The target is an alkaline metalloendoprotease from Gammaproteobacteria, and the sequence used here may be just one domain of it. The binding site is a surface of β-strands and their neighboring loops, and the binder is a helical miniprotein of 79 residues.

Target sequence: MFVFGASSDSNRAGQDTIRDFVSGQDKIDVSAISTLSALQFVNAFSGHAGEAILNYNQSSNLGSLAIDFTGQGAGEFLVGTVGQAFAADIIV

Starting binder: SSLDRALFMARVAIFGVNEPQMRNLLRFIEEARGSIGRRDARELARLIREIMRSEDFRGLSPELRRRAREAVRFLERRA

Predicted starting complex, target first:
């Protein structure tokens, strides 16, 4: 369980990276900073609050979760992972 | 600010980039063009060059790839 208390915790230069992420065992919990009931997973931010991008590169085994909590698109939340995270692993 | 949006989009795109992501990034750089300081220009150029080495970037349209190269030249002159 990886819990984040503020969007700025993981959007500075050199974002946090969760090492050894195991889908189904580990969770990314952003419920403390979200006022949303659900995220909308998208391929690119469109300016709507609550959009999230999940990326994963199989050859490097590196992924990321980016969330635009307010719709402003300016660094709300970004965390890297070693290992693939899926939408079901994210607690809003 | 458009500069903050550009920096964020570039950091996200390191992990994977597509056509609309790249279009947004380039638009935000254009919008921020008069306000980009040397440190930020250096960081944006570094991030975009890293994006440009990715397989995802190779799959973008020739127009977007050209615009990305032009953006890097502009940013490096400011850096």
């Amino acid at each position: 369980m990886f819990v984040f208390g503020a969007s700025s915790d993981s959007n500075r230069a050199g974002q946090d990276t969760i090492r050894d992420f195991v889908s189904g065992q580990d969770k990314i919990d952003v419920s403390a900073i979200s006022t949303l009931s659900a995220l909308q997973f998208v391929n690119a931010f469109s300016g709507h609050a609550g959009e999230a991008i999940l990326n994963y590169n199989q050859s490097s085994n590196l992924g990321s979760l980016a969330i635009d909590f307010t719709g402003q698109g300016a660094g709300e939340f970004l965390v890297g992972t070693v290992g693939q995270a899926f939408a079901a692993d994210i607690i809003v | 600010s458009s500069l903050d949006r550009a920096l964020f989009m570039a950091r996200v795109a390191i992990f994977g980039v597509n056509e609309p992501q790249m279009r947004n990034l380039l638009r935000f750089i254009e919008e921020a063009r008069g306000s980009i300081g040397r440190r930020d220009a250096r960081e944006l150029a570094r991030l975009i060059r890293e994006i440009m080495r990715s397989e995802d970037f190779r799959g973008l349209s020739p127009e977007l790839r050209r615009r990305a190269r032009e953006a890097v030249r502009f940013l490096e002159r400011r850096a």

All structures and outcomes that follow are computed predictions, with each design judged at its interface, and none has been measured.

At the start, the binder's first helix supplies most of the contacts. Arg5 hydrogen-bonds to the backbone of target Gln72, Phe8 and Met9 lie against target Phe45, Val12 rests on target Ala66 and Leu78, and Phe15 spreads across the strands. Binder Asn18, in the next loop, bonds to the backbone of target Asn43, while Pro20 and Gln21 of the second helix meet target Ala44. Every substitution is in the binder, and each variant is built on the best design so far, called the incumbent.

Consider first Phe8Tyr/Phe15Ser/Gly16Glu, which is predicted to hurt binding severely. In the incumbent, Phe8 covers target Phe45 and the Gly73–Gly75 loop, and Phe15 covers target Gln15, Gly63, Ser64, Leu78 and Gly80. The variant has no reliable placement on the target, so its contacts are unknown. Exchanging a broad ring for a small, polar serine is one plausible cause.

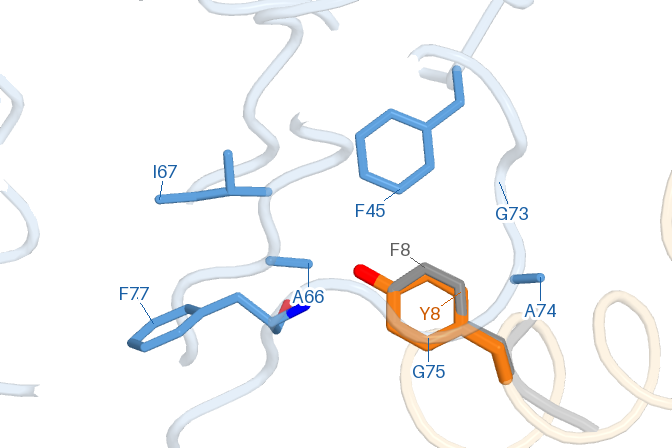
Phe8Tyr overlaid on the incumbent's pose near target Phe45 and Gly73–Gly75, with the old side chain gray, the new one orange and target residues blue. Only one of the repeated predictions is pictured each time, with dashes for its possible hydrogen bonds; only those that persist from model to model count as bonds in the text.

For Phe15Ala/Gly16Ala/Gln21Tyr, predicted affinity falls steeply, and again no dependable pose emerges. Alanine is nonpolar but probably too small to cover the strands as Phe15 does. The added methyl at position 16, beside target Asn55, and the bulky tyrosine near target Ala44 could also contribute.

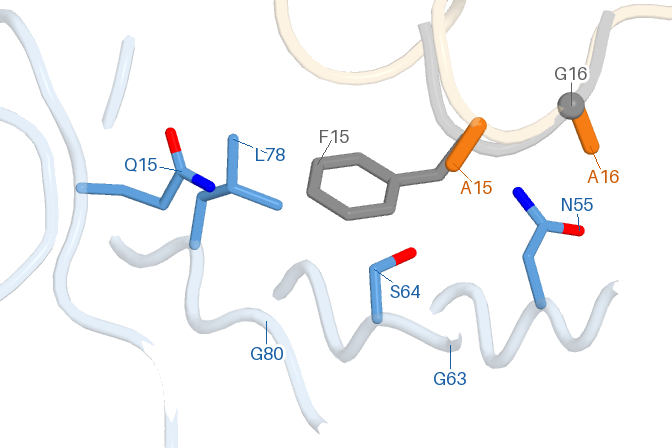
Phe15Ala and Gly16Ala on the incumbent's pose, with target Gln15, Asn55, Gly63, Ser64, Leu78 and Gly80.

Relative to the incumbent, Asp4Thr/Arg5Glu/Pro20Ala strongly disfavors the modelled complex. Its docking is uncertain, but the chemistry offers a suspect: arginine can donate a hydrogen bond to the backbone carbonyl of target Gln72, and a glutamate carboxylate cannot. Asp4 only grazes target Ala74, whereas Pro20 has a contact with target Ala44 to lose.

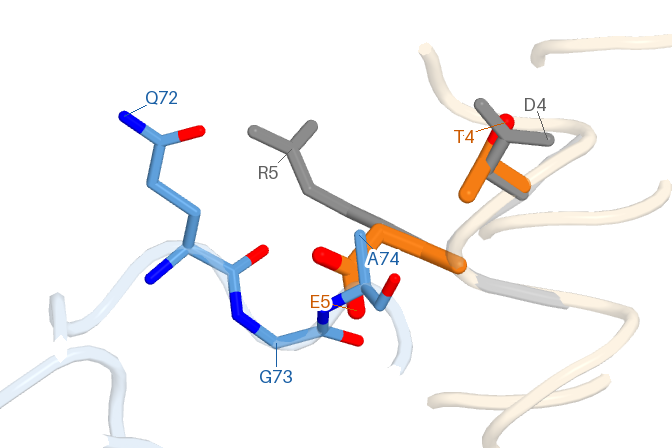
Arg5Glu and Asp4Thr on the incumbent's pose beside target Gln72, Gly73 and Ala74.

The model has Phe8Trp/Gly16Ile/Asn18Asp greatly weakening the interface. With no settled pose, the causes must be inferred. Tryptophan may fit poorly in the space Phe8 occupies, isoleucine restricts a formerly flexible loop position, and aspartate lacks the amide NH₂ with which Asn18 can bond to the backbone of target Asn43.

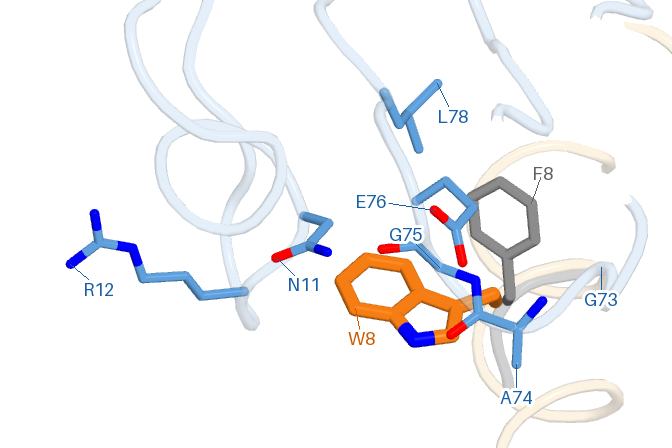
Phe8Trp on the incumbent's pose among target Arg12, Gly73–Glu76 and Leu78.

Arg5Ala/Phe8Tyr/Met9Lys is a large predicted regression from the incumbent, and its orientation is unresolved. Alanine cannot supply the side-chain bond to target Gln72. The other substitutions bring a hydroxyl and a charge to positions that lie on target Phe45, where burying polar groups is likely to be costly.

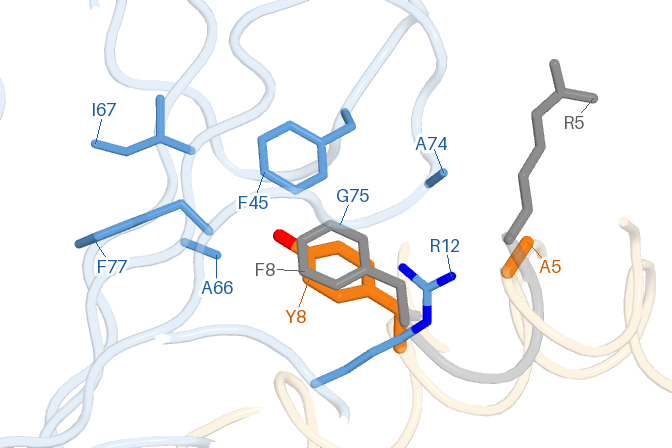
Phe8Tyr and Arg5Ala near target Phe45, Ala66, Ala74 and Gly75.

Now take Asp4Phe/Gly16Ala/Gln21Glu, which is expected to harm binding badly. Asp4 and Gly16 only brush the target, and Gln21 leans on target Ala44, yet the variant finds no convincing pose. Those modest contacts do not readily explain the loss. The loop may need glycine's backbone freedom, or position 21 may not tolerate a charge.

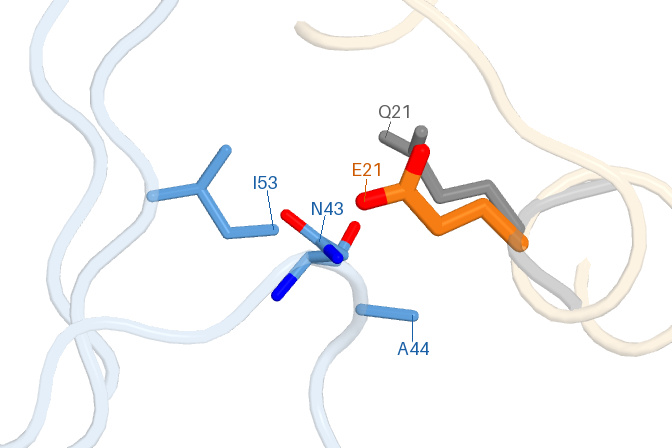
Gln21Glu on the incumbent's pose beside target Asn43, Ala44 and Ile53.

With Arg5Thr/Phe8Ile/Ile48Val, computed affinity drops sharply, and the complex cannot be placed with confidence. Ile48, in the third helix, has no lasting target contact, so suspicion falls on the first helix. Threonine is probably too short to reach target Gln72, and branched isoleucine cannot reproduce the flat face Phe8 presents to the target's loop.

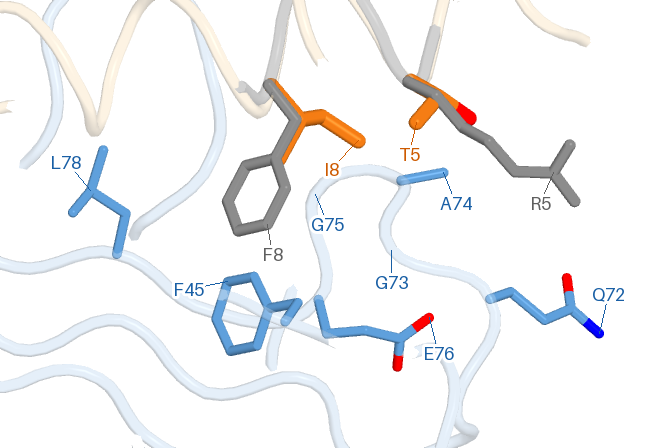
Phe8Ile and Arg5Thr on the incumbent's pose near target Phe45, Gln72–Glu76 and Leu78.

Phe8Leu/Phe15Lys/Gln21Asp appears to make complex formation far less favorable in the prediction, which yields no trustworthy pose. Both of the first helix's interface rings are removed at once. Leucine offers less surface to target Phe45, lysine brings a charge to the largely nonpolar patch under Phe15, and aspartate adds another near target Ala44.

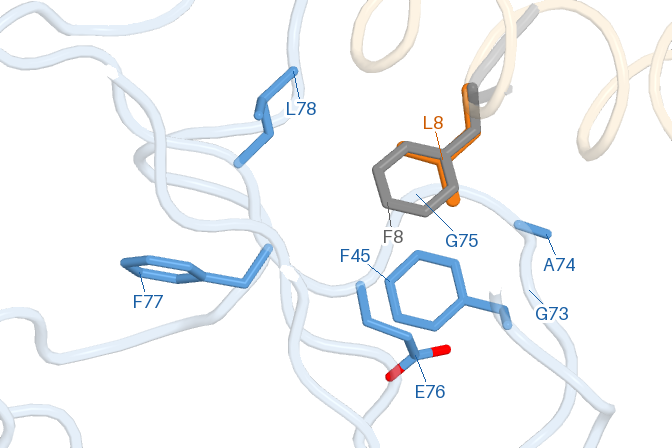
Phe8Leu on the incumbent's pose with target Phe45 and Gly73–Leu78.

According to the model, Asp4Asn/Arg5Leu/Gln21Asn leaves a much weaker interface, with no well-defined geometry. Two of these substitutions are chemically mild, but leucine has no side-chain donor for the backbone of target Gln72. Shortening Gln21 may also draw it away from target Ala44.

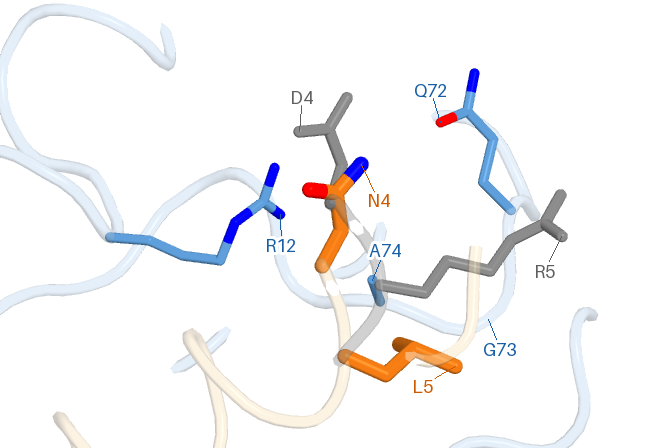
Arg5Leu and Asp4Asn beside target Arg12 and Gln72–Ala74.

Val12Met/Asn24Gln/Ile29Leu is a predicted improvement and becomes the incumbent. Met12 keeps valine's contacts with target Ala66 and Leu78 and extends to Ile53, as suits a long, flexible, nonpolar side chain. Where Asn24 only skims target Phe45, the longer Gln24 bonds to its backbone. Position 29 stays clear of the target. Meanwhile binder Phe8 shifts from target Phe45 and Gly73 toward Ala66, Glu76 and Leu78, and Phe15 gives up Leu78. Greater reach at positions 12 and 24 probably helps, though their shares cannot be separated.

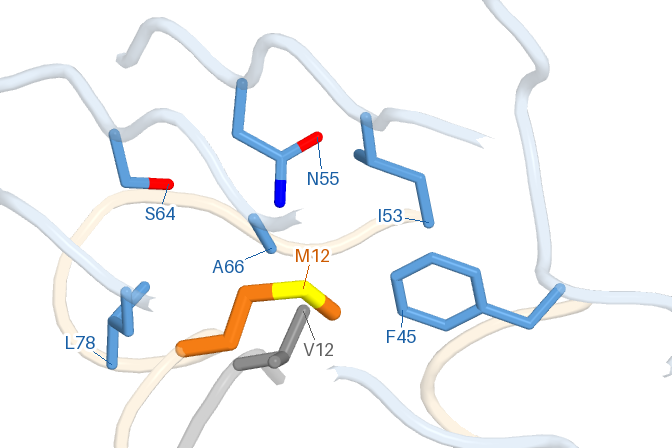
Val12Met among target Phe45, Ile53, Ala66 and Leu78.

Turn to Ile14Ala/Ala45Leu/Glu55Asp, which is predicted to help binding and is carried forward. In the binder's fourth helix, Glu55 makes only glancing contact with target Ser59, whereas Asp55 hydrogen-bonds to it. The shorter side chain may hold its carboxylate in a better position. Binder positions 14 and 45 make no steady target contact before or after, so any contribution from them is presumably through the fold.

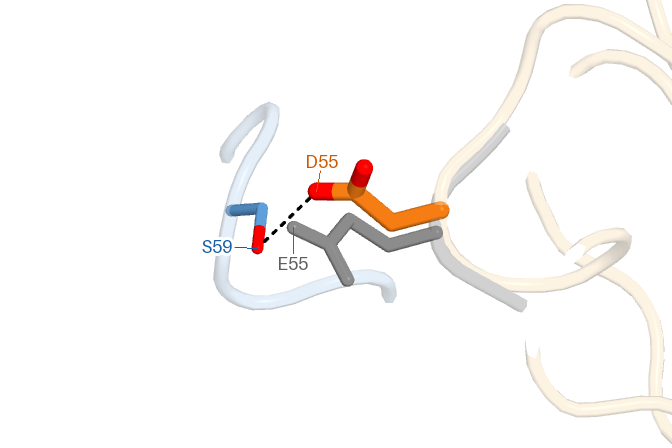
Glu55Asp beside target Ser59.

For Pro20Asp/Gln24Asp/Phe28Tyr, predicted affinity falls far below the incumbent's, and no reliable pose remains. Aspartate at position 24 is shorter than glutamine and lacks its donor group, so it is unlikely to keep the bond to target Phe45. A second negative charge replaces the proline resting on target Ala44, while Phe28 has only slight contact with target Gly73 and Ala74.

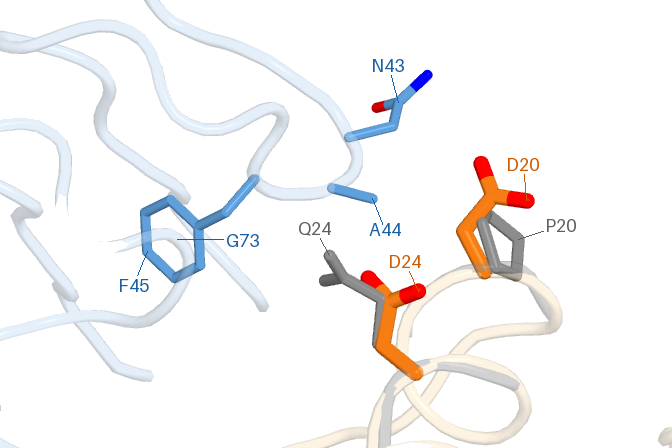
Gln24Asp and Pro20Asp on the incumbent's pose near target Asn43, Ala44 and Phe45.

Compared with the incumbent, Arg11Lys/Asp55Ala/Asp56Val heavily disfavors the predicted complex. Here the new contacts can be read. Lys11 packs against target Arg12 and bonds to its backbone, where Arg11 only grazes the surface. However, Ala55 loses the hydrogen bond to target Ser59, and Val56 loses the one Asp56 makes to target Asn57. Binder Met9 and Pro20 also slip off target Ala74 and Ala44, respectively. The losses evidently outweigh the gain, suggesting that this polar edge needs polar partners.

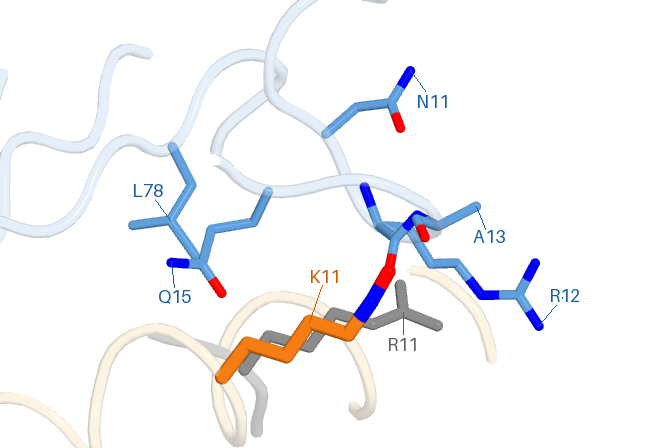
Arg11Lys near target Asn11, Arg12, Ala13, Gln15 and Leu78.

The model finds that Glu50Arg/Met52Arg/Leu60Phe strengthens the interface, making this the new incumbent. None of the old side chains holds a steady target contact, and of the new ones only Arg50 so much as brushes the target, at Leu62. Elsewhere, binder Asp55 gains a bond to target Asn57, and Pro20 loosens from target Ala44. Direct contacts explain little, so the effect may come from a small adjustment of the helices.

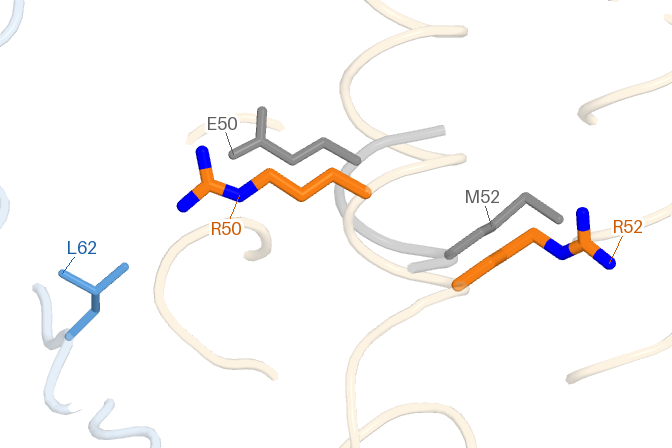
Glu50Arg and Met52Arg with target Leu62.

Asp4Val/Phe15Leu/Gln24Leu is a major regression in predicted binding, with no credible docked arrangement. Asp4 now has no steady contact to lose. Phe15, however, lies over target Gly63, Ser64 and Gly80, a shallow surface likely to suit a flat ring better than leucine. Leucine at position 24 cannot replace the side-chain bond to target Phe45.

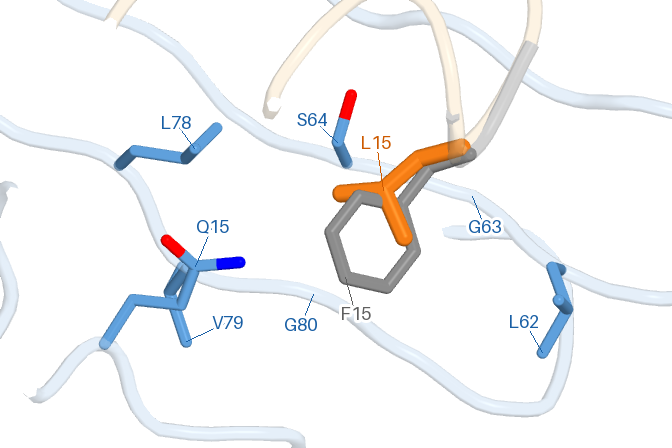
Phe15Leu on the incumbent's pose over target Gly63, Ser64, Leu78 and Gly80.

Consider Arg5Thr/Met12Gln/Asp55Pro, which is expected to impair binding greatly. Its pose is undetermined, and each substitution threatens an existing interaction. Threonine lacks the reach of Arg5 toward target Gln72 and Ala74, and glutamine puts an amide among nonpolar target Ile53, Ala66 and Leu78. Proline removes the carboxylate that serves target Asn57 and Ser59 and may distort the fourth helix.

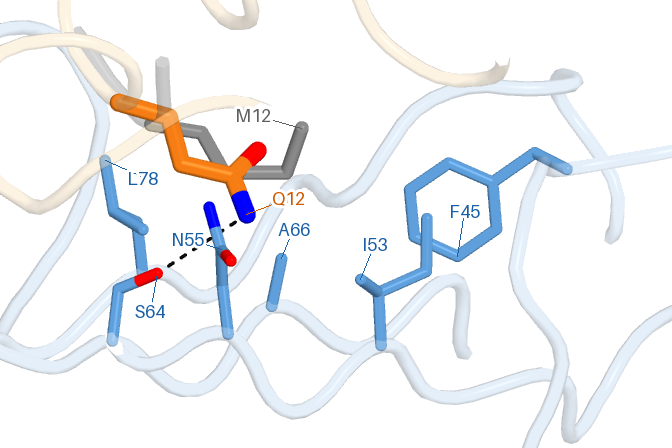
Met12Gln among target Phe45, Ile53, Ala66 and Leu78.

With Arg5Gln/Met12Glu/Gly16Leu, computed affinity plunges, and the binder has no dependable position. Glutamate would bury a charge in the hydrophobic patch that Met12 fills, and glutamine may fall short of target Gln72. In the incumbent, the backbone of Gly16 bonds to target Asn55, a close approach that a leucine side chain could obstruct.

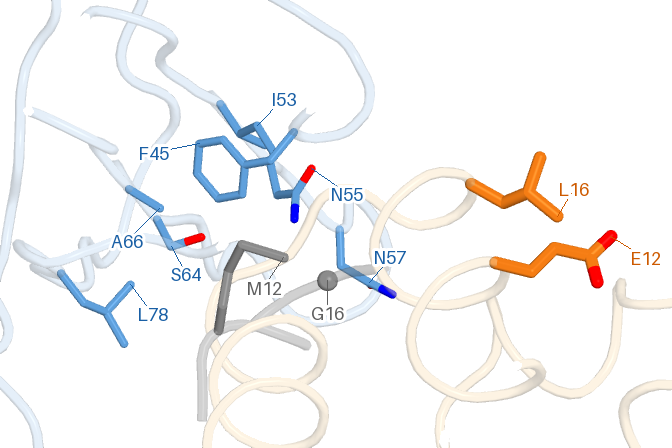
Gly16Leu and Met12Glu on the incumbent's pose near target Ile53, Asn55, Ala66 and Leu78.

Relative to the incumbent, Phe8Val/Met12Gln/Pro20Asp strongly disfavors the modelled complex, again without a secure pose. Pro20 now only skims target Ala44, so the other substitutions are likelier causes. Valine is too small to span target Ala66 and Gly75–Leu78 as Phe8 does, and glutamine makes the adjoining contact polar.

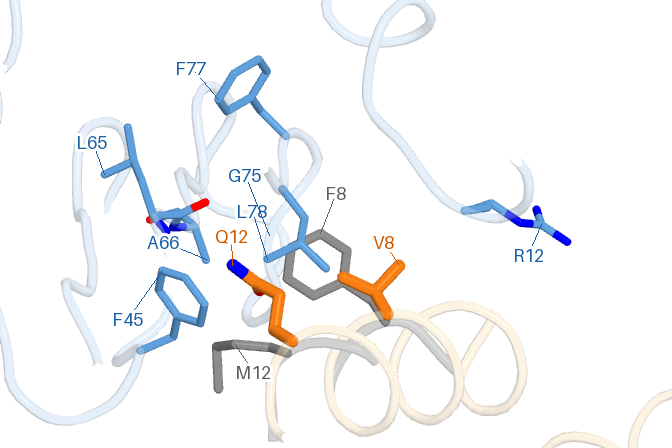
Phe8Val and Met12Gln near target Ala66, Gly75, Phe77 and Leu78.

The best design combines Val12Met/Asn24Gln/Ile29Leu, Ile14Ala/Ala45Leu/Glu55Asp and Glu50Arg/Met52Arg/Leu60Phe. It is predicted to bind far better than the starting design, with a confidently modelled interface.

Final binder: SSLDRALFMARMAAFGVNEPQMRQLLRFLEEARGSIGRRDARELLRLIRRIRRSDDFRGFSPELRRRAREAVRFLERRA

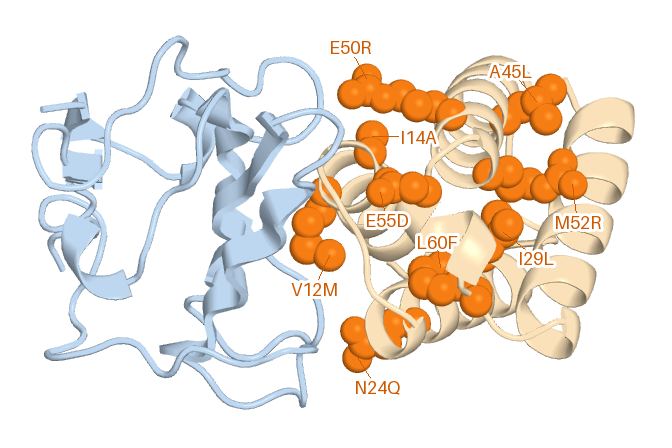
The final complex, with the target pale blue, the binder pale orange and the side chains that differ from the start shown as orange spheres.

The predictions favor a hydrophobic center supplied by the binder's first helix. Phe8 covers target Ala66 and Gly75–Leu78, Met9 meets target Phe45 and Ala74, and a long nonpolar residue such as Met12 fills the space by target Ile53, Ala66 and Leu78. The flat ring of Phe15 lies over target Gly63, Ser64 and Gly80.

Around this center, the predictions favor hydrogen-bonding groups of the right length. Binder Arg5, Asn18, Gln21 and Gln24 engage the target backbone at Gln72, Asn43, Asn43 and Phe45, respectively. Gln21 and the backbone of Gly16 also bond to target Asn55. At the polar edge, binder Asp55 bonds to target Asn57 and Ser59, and Asp56 to Asn57.

Because substitutions always come in groups, no single one is proven responsible for an outcome. Even so, the predictions argue against replacing Phe8, Phe15 or Arg5, adding a side chain at position 16, putting polar groups at 9 or 12, placing acids at 18, 20, 21 or 24, and making 55 and 56 nonpolar.